Reading the interface of a minibinder against a HAD hydrolase

The binder covers one exposed helix of its target, a HAD hydrolase, along with neighbouring loop and strand residues. This surface runs from prolines and small side chains at one end of the helix to polar and charged residues at the other, with a hydrophobic patch along its flank. The binder is an 88-residue miniprotein that meets it mainly through its second and third helices.

Target sequence: MSEDSSDWVGVDFDSTLAYLDEWQGKFHLGKPIPAMVAFVRSLLEQGKEVRVMTARVCPDPDYTEEELEEIHRLIEDWTEEHIGTRLSATCMKDRYMIALFDDKAFHVTPNTGIVHIPEDE

Starting binder: MKKLRKKFKKFVKEIKNEGKNESEEEKEELKTAAKNIKTLVRFLGDKSEEEMLKIAEIFYKVALEFYGGIANAEKTADEIAKAFEEVQ

Here is the predicted structure of the unmutated complex.
Amino acid sequence: MSEDSSDWVGVDFDSTLAYLDEWQGKFHLGKPIPAMVAFVRSLLEQGKEVRVMTARVCPDPDYTEEELEEIHRLIEDWTEEHIGTRLSATCMKDRYMIALFDDKAFHVTPNTGIVHIPEDE
Amino acid sequence: MKKLRKKFKKFVKEIKNEGKNESEEEKEELKTAAKNIKTLVRFLGDKSEEEMLKIAEIFYKVALEFYGGIANAEKTADEIAKAFEEVQ
């Protein structure tokens, strides 16, 4: 019996998978962070589906449909180049996202209301 | 876990390491990678020694890819192996 084949792991892009020092526009993607590249490659080797969970692909009144499609392509190309596999990007979690790795996320112990904040933030 | 450390050190030895660059950025990224192994194994759950070896090999190969080599390969291999031992 296989584990849920619809399940996926979300990984944020800016400041998580790629360096972000200064915003250089919606079409500029930073360099890969080696430790996160290894992390994601390991997830893939172990059979996890990974998606890039990023606000970059969120619909925006100032963006055309063509610009959003280009941003998707840039991220997919970036992941193919640096991860070795084209990964889909999304700005929406669904019920199949089993975990999220994100520089702006904090863990909550399920069903307790207990919030954890890393000590060396 | 002793077998994992031996197998990983053998893997590191068999990959020729021509790392002649030694930067502070390289050192910090390798330390971060070792810490991330602990998190990854906890997330994945129980893994066989063979599966853990594959993960360790990926982390080491990524370091070689990004830095062209690792100036202190044995120390890096020991840190990675130790990280796997600590997740027991």

All structures and outcomes here are computed, by comparing predicted interfaces, and none is measured. Every substitution is in the binder, and each mutant is built on and judged against the baseline, the best design up to that point.

What does F66Y+Y67I do to the starting design?

Prediction: Predicted affinity is lower, and the baseline stays. On helix 3, F66 lies against target P32, P34 and V37. Tyrosine adds hydrogen bonding to target H82 but leaves V37. I67 gives up a faint contact with target P34, which binder E29 also loses. The new polar bonding may not repay the lost packing, although this pair cannot show which substitution is responsible.

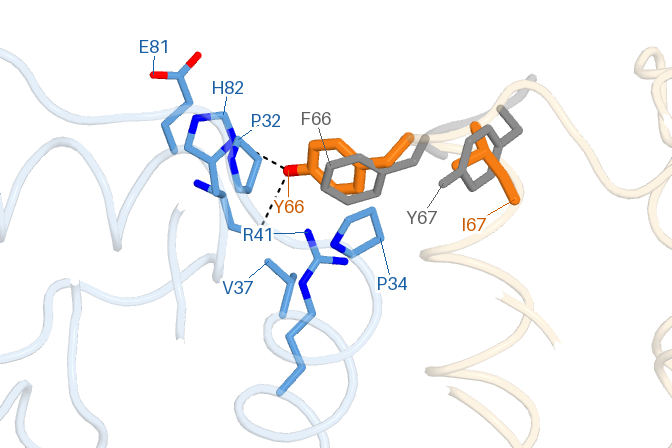
F66Y+Y67I near target P32, P34, V37 and H82, with old side chains in gray, new ones in orange and target residues in blue. Dashes in these pictures mark polar contacts in a single prediction; the text follows the consensus of the predictions, so the two can differ.

How does K54N+I58H, also on helix 3, compare?

Prediction: It is a large predicted loss and is dropped. N54 cannot keep the lysine's salt bridge to target E45. I58 lay against target R41 and E45, whereas H58 meets S42 and E45, and binder F43, I55 and V62 all lose some packing. A polar ring in the middle of the interface may disturb how both helices sit.

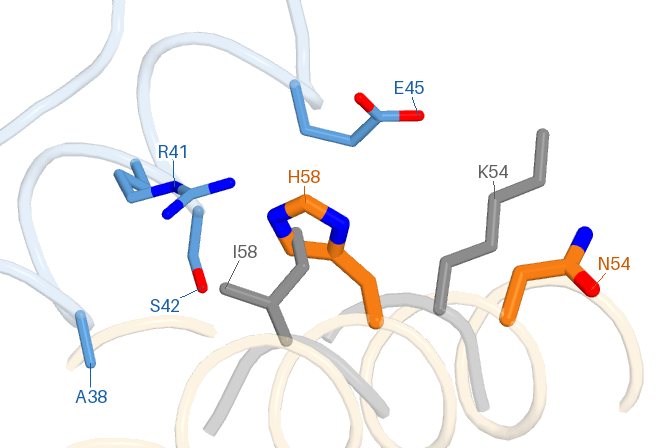
K54N+I58H beside target A38, R41, S42 and E45.

What follows from L44D+I58L?

Prediction: This mutant is predicted to bind far more weakly, so neither substitution is kept. On helix 2, D44 forms a salt bridge with target K48 but loses the leucine's contact with target Q46. L58 shifts from target R41 to S42, while binder I55 comes away from target S42 and Q46. Leucine is about as hydrophobic as isoleucine, so any part it plays probably comes from its different branching.

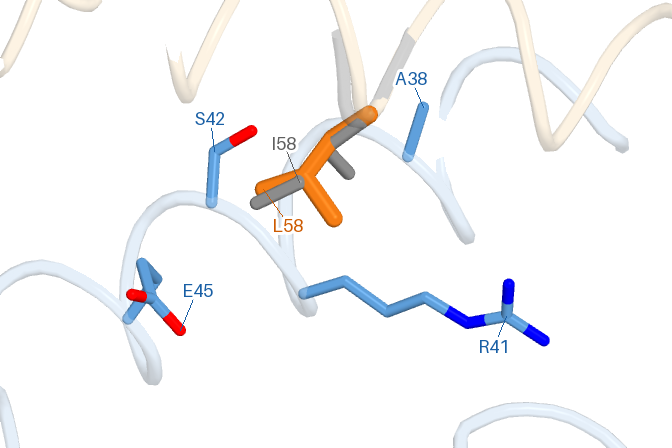
I58L with target A38, R41, S42 and E45.

On helix 2, what is the effect of E29L+T39W?

Prediction: Predicted affinity is about the same, and the baseline stands. L29 trades the glutamate's hydrogen bond to target Y19 for contact with target A35, while staying against P34. T39 only grazes target F39 and F101, and the much larger tryptophan finds no lasting partner. Small gains and losses may cancel.

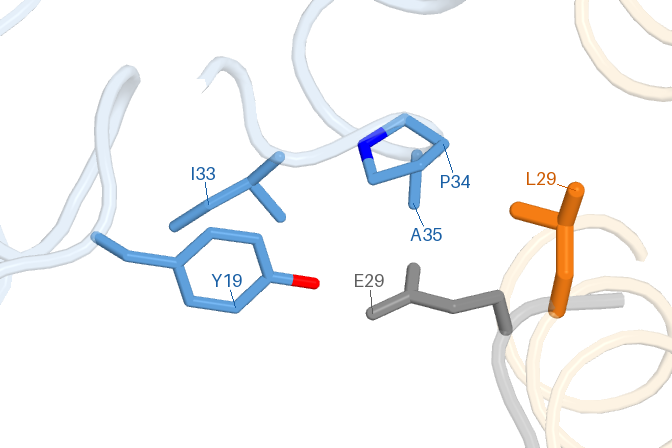
E29L near target Y19, P34 and A35.

Where does L44Q+V62T rank?

Prediction: It is inferior by the score and is set aside. Q44 still reaches target Q46 and K48. T62 keeps target V37 and A38 and forms a hydrogen bond to R41, but leaves P34. Binder E29 also loses target Y19 and P34, and I55 loses target S42. Either polar replacement could lie behind this loosening.

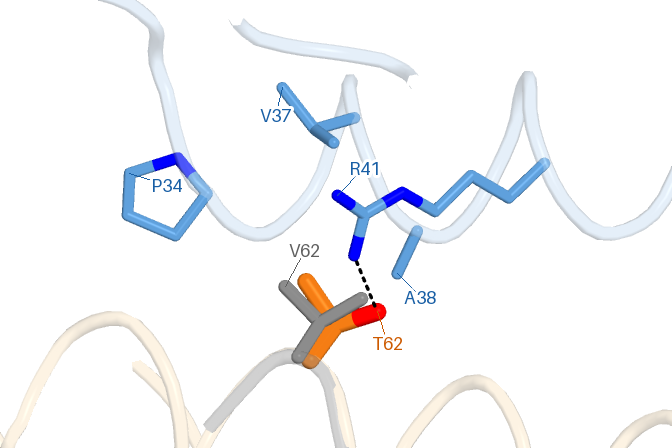
V62T among target P34, V37, A38 and R41.

What happens with F43V+I55H+I58N+V62F?

Prediction: The combination is predicted to be very harmful and is discarded. In the baseline, F43 reaches the hydrophobic patch of target V9, L43, A99 and F101, while binder I55, I58 and V62 line the target helix. The mutant cannot be placed reliably on the target, so its contacts are unknown. Changing the size or polarity of so much of the face plausibly spoils the fit.

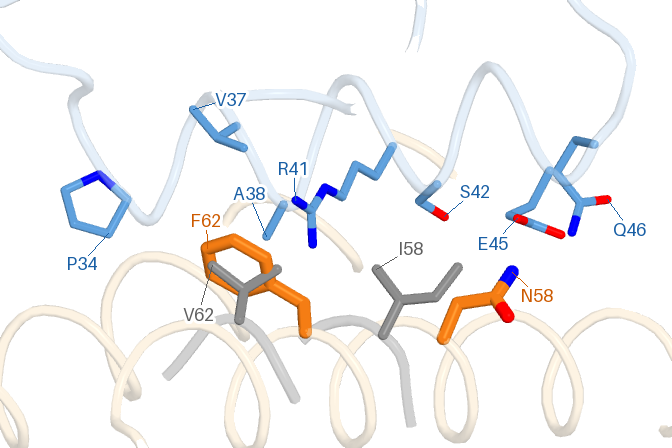
I58N and V62F, shown with target P34, V37, A38, R41, S42 and E45.

How does K54G fare by itself?

Prediction: It is predicted to be harmless, though it does not replace the baseline. Glycine removes the salt bridge to target E45 and offers nothing in return. Exposed ion pairs often contribute little because water competes for both partners. This suggests that I58H was the more damaging part of K54N+I58H.

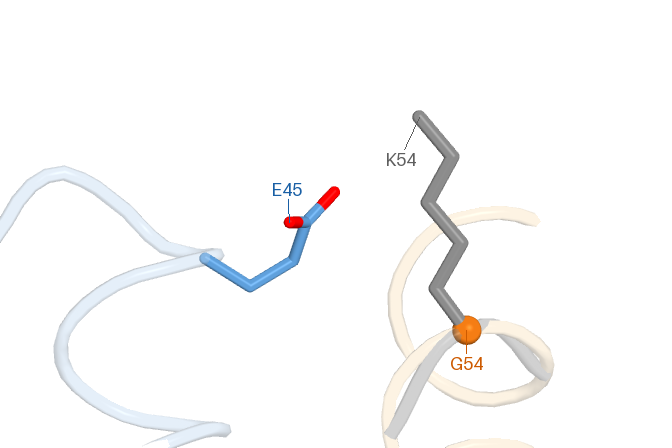
K54G opposite target E45.

What does A73P, in helix 4, do?

Prediction: Predicted affinity is higher, and A73P joins the baseline. Neither alanine nor proline makes lasting contact with the target, and the only interface change is the loss of the hydrogen bond from binder E29 to target Y19. The contacts do not explain the gain. Proline restricts the backbone, so an indirect effect on the fold is possible.

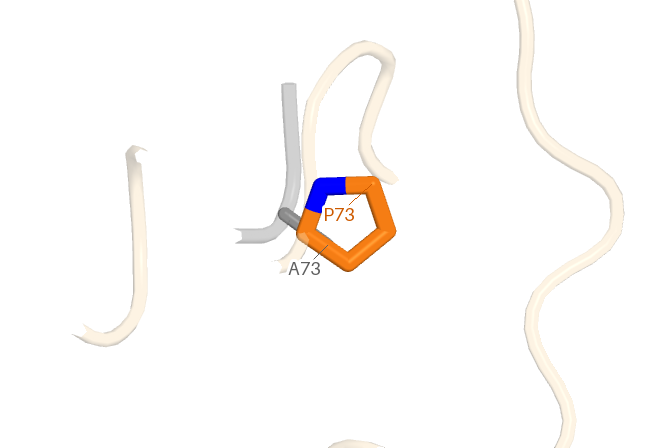
A73P, with no target residue near enough to be drawn.

With P73 in place, how does F59I+V62T perform?

Prediction: This is a predicted gain, and both substitutions are carried forward. I59 has only a light touch on target A38, where phenylalanine was packed. T62 again leaves target P34, keeps V37 and A38, and hydrogen-bonds to R41, while binder F43 gains target I98. Threonine offers valine's shape with a hydroxyl, which may suit this partly polar spot. Its effect is not isolated, but the result casts suspicion on L44Q in the earlier pairing.

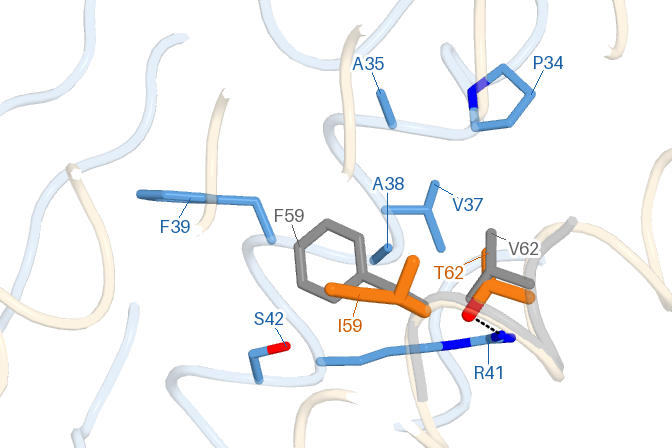
F59I+V62T facing target P34, V37, A38 and R41.

What comes of T39I+E51R?

Prediction: The score hardly moves, and the baseline is unchanged. I39 rests against target F39 just as threonine does. R51 turns a marginal contact with target Q46 into packing and a hydrogen bond, but binder K47 and I55 lose their hold on that glutamine. It appears simply to change partners.

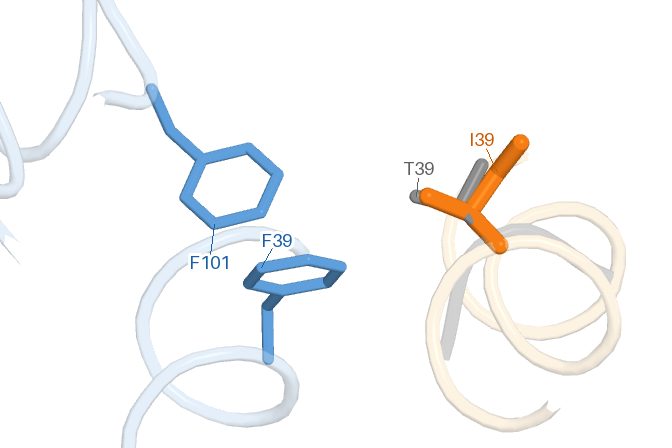
T39I next to target F39 and F101.

Does T32A alter predicted binding?

Prediction: There is no appreciable predicted change, and the baseline keeps T32. The threonine on helix 2 sits against target A35, which the shorter alanine only brushes. That contact seems to contribute little.

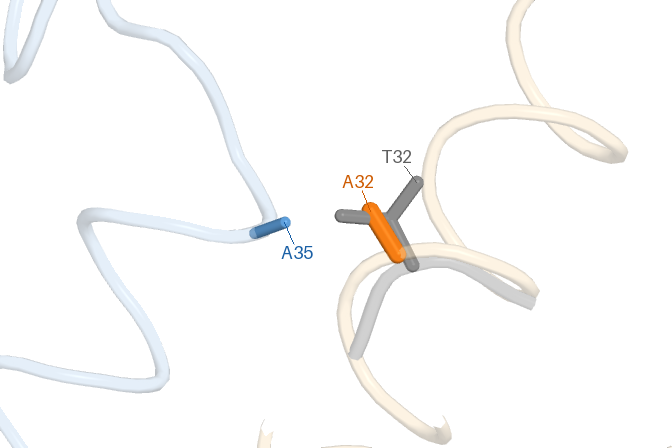
T32A beside target A35.

How does L44Q+I58K compare with the baseline?

Prediction: Predicted affinity is far lower, and the pair is rejected. No dependable arrangement of the complex emerges, so the new contacts cannot be read. Lysine would put a positive charge where isoleucine lay against target R41, which may be costly even with target E45 nearby. Q44 may share the blame.

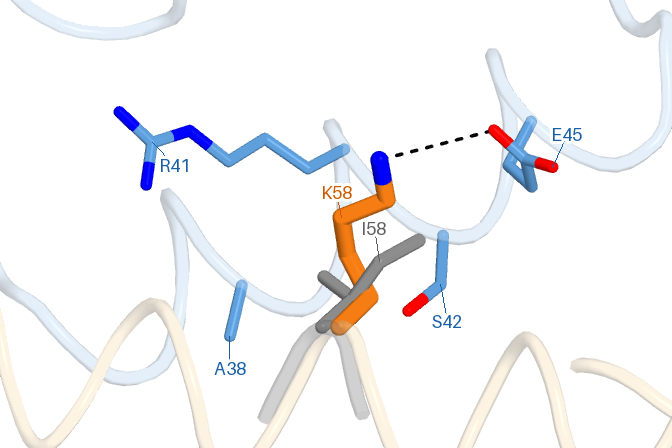
I58K, shown with target A38, R41, S42 and E45.

What is expected of E29I+F43N?

Prediction: The mutant is far inferior by the score and goes no further. F43 contacts target V9, L43, I98, A99 and F101, and the small, polar asparagine holds none of them. I29 touches target A35 but loses P34 and the glutamate's hydrogen bonds. Since leucine at position 29 was tolerated in an earlier pair, vacating the hydrophobic patch is the likelier cause.

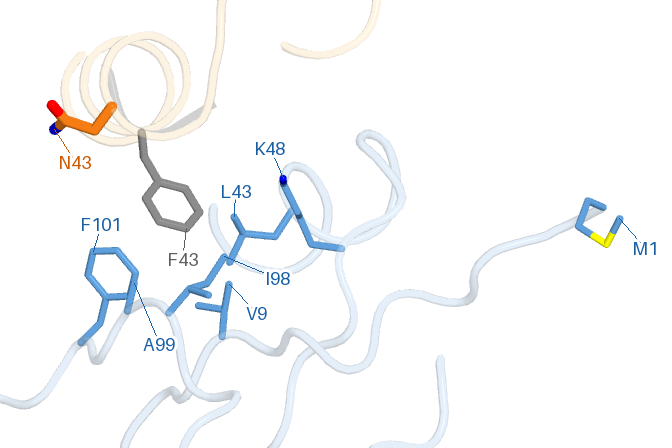
F43N at target V9, L43, I98, A99 and F101.

Where does E29Y+T32A+K47L+I59F stand?

Prediction: It is predicted to bind more tightly and becomes the baseline. Y29 lies against target P34 and A35, giving up the glutamate's hydrogen bonds. The restored F59 settles against target A38, as does binder I58, and binder N36 gains a hydrogen bond to the backbone of target A35. A32 only skims target A35, and L47, in a loop, loses the lysine's hydrogen bond to target Q46. Aromatic cover over small target residues may explain the gain, but no substitution can be credited alone.

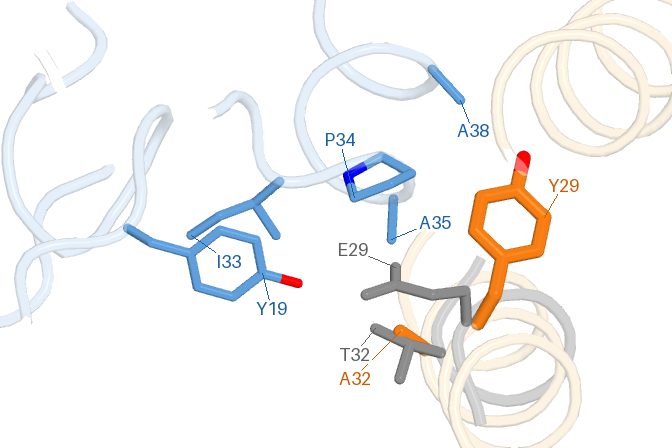
E29Y and T32A near target Y19, P34, A35 and A38.

What does N36F do on this background?

Prediction: It is predicted to be harmful, so N36 stays. Phenylalanine keeps contact with target F39 and adds A38, but its side chain cannot hydrogen-bond to the backbone of target A35. Binder F59 also loses target A38, and L40 loses target L43. The ring seems to crowd its neighbours while removing a useful polar anchor.

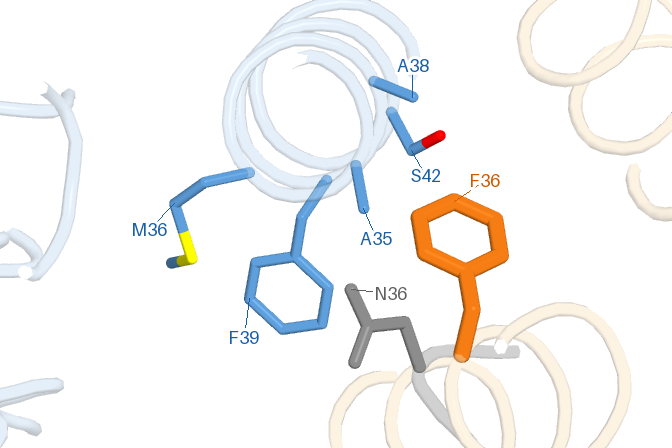
N36F among target A35, A38, F39 and S42.

How does F66Y behave on its own?

Prediction: It is neutral by the score and is not adopted. Y66 retains target P32, P34 and V37 and adds a hydrogen bond to the backbone of target H82, which may only offset the hydroxyl's lost bonding to water. This points toward Y67I as the cost in the first mutant, although the baseline has since changed.

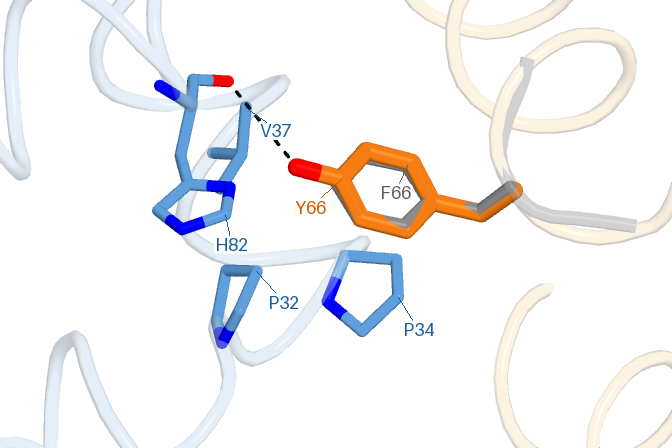
F66Y with target P32, P34, V37 and H82.

What is the net effect of K35R+E51D+K54R+F66M?

Prediction: Predicted affinity stays level, and the baseline remains. R35, like the lysine, scarcely reaches target E121, and D51 keeps target Q46. R54 stays against target E45 without the salt bridge. M66 covers target P32, P34 and V37 as phenylalanine does, suggesting that this site accepts nonpolar bulk with or without a ring.

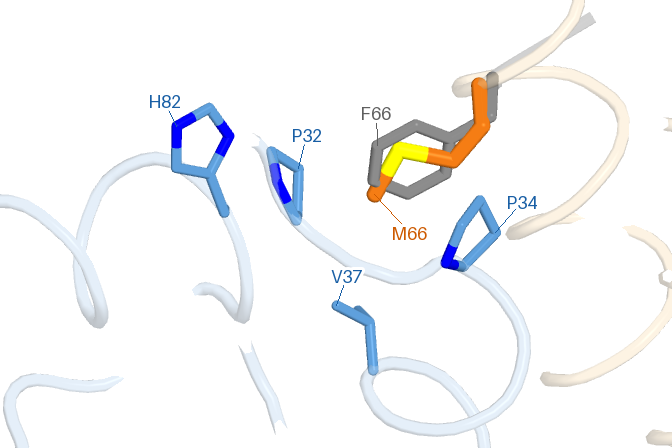
F66M with target P32, P34, V37 and H82.

In a binder loop, what does K16P do?

Prediction: It is predicted to be harmless but brings no gain, and is not kept. Neither residue has a lasting contact with the target, and the loop apparently accommodates proline.

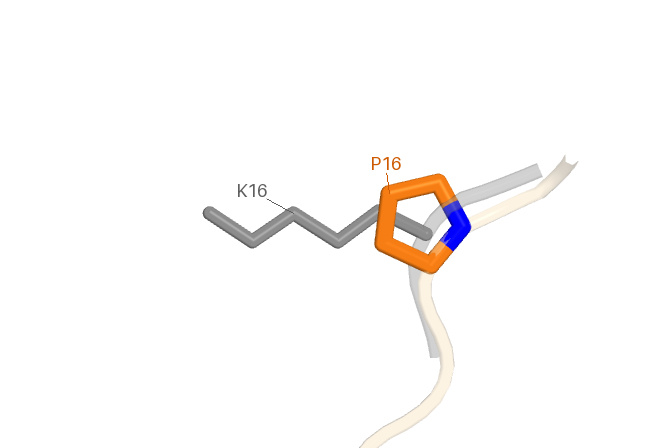
K16P, with no target residue close enough to show.

How does L40F+F59W+T62E+Y67F fare?

Prediction: It is a predicted loss, so the baseline holds. F40 adds target Q46 to the leucine's contacts, and W59 spreads from target A38 to A35 and F39, with a hydrogen bond to S42. E62 forms a salt bridge with target R41, and F67 stays on target P34. However, binder N36 loses its backbone hydrogen bond, T39 leaves target F39, and I58 leaves target A38. The larger side chains may make their contacts at the expense of a close fit nearby.

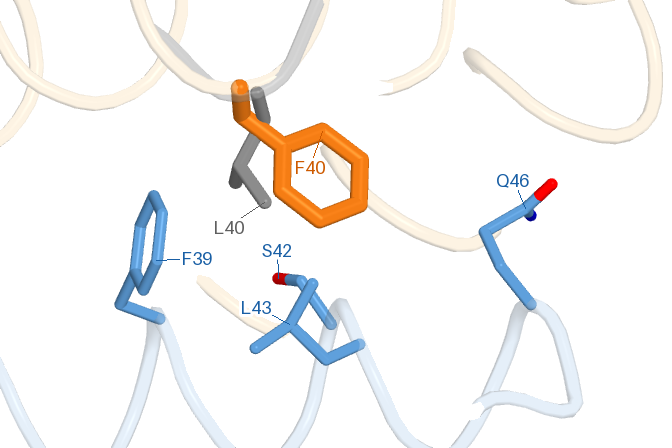
L40F against target F39, S42, L43 and Q46.

The best design overall is E29Y+T32A+K47L+V62T+A73P, with a predicted affinity far higher than that of the starting binder and a confidently modelled interface.

Final binder: MKKLRKKFKKFVKEIKNEGKNESEEEKEYLKAAAKNIKTLVRFLGDLSEEEMLKIAEIFYKTALEFYGGIANPEKTADEIAKAFEEVQ

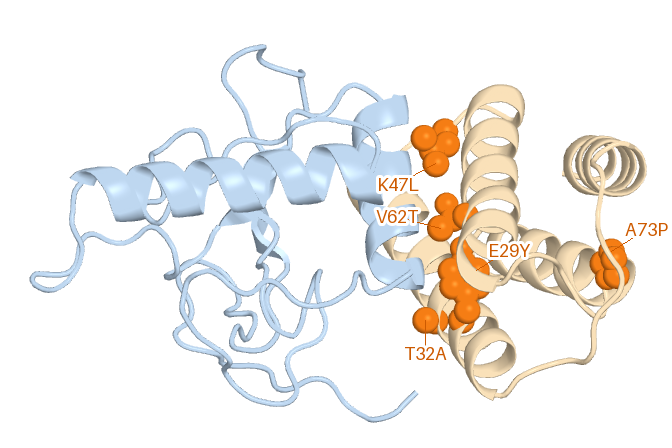
The whole final complex, with the target in pale blue, the binder in pale orange and side chains that differ from the start as orange spheres.

Against this target, the predictions favor a closely fitted, mostly nonpolar face on two helices. On binder helix 2, that means phenylalanine at 43 for the patch around target V9, L43 and A99, leucines at 40 and 44, and asparagine at 36 to bond with the backbone of target A35. On helix 3, they favor isoleucines at 55 and 58 along the target helix. Every mutant that replaces F43, L44 or I58 is a predicted loss, though each also carries other substitutions.

Around this core, the favored combinations put binder Y29 over target P34 and A35, F59 on target A38, and a compact T62 beside target R41, which also pairs with binder E65. Binder position 66 accepts phenylalanine, tyrosine or methionine, and keeping tyrosine at 67 looks prudent. Proline at 73 is predicted to help without touching the target, while positions 32, 39, 51 and 54 tolerate change.

The predictions argue against small or polar residues at binder position 43, polar ones at 44, reshaping 58, and adding bulk that displaces neighbouring side chains. Extra salt bridges and hydrogen bonds do not reliably raise predicted affinity, especially when they come at the cost of central packing.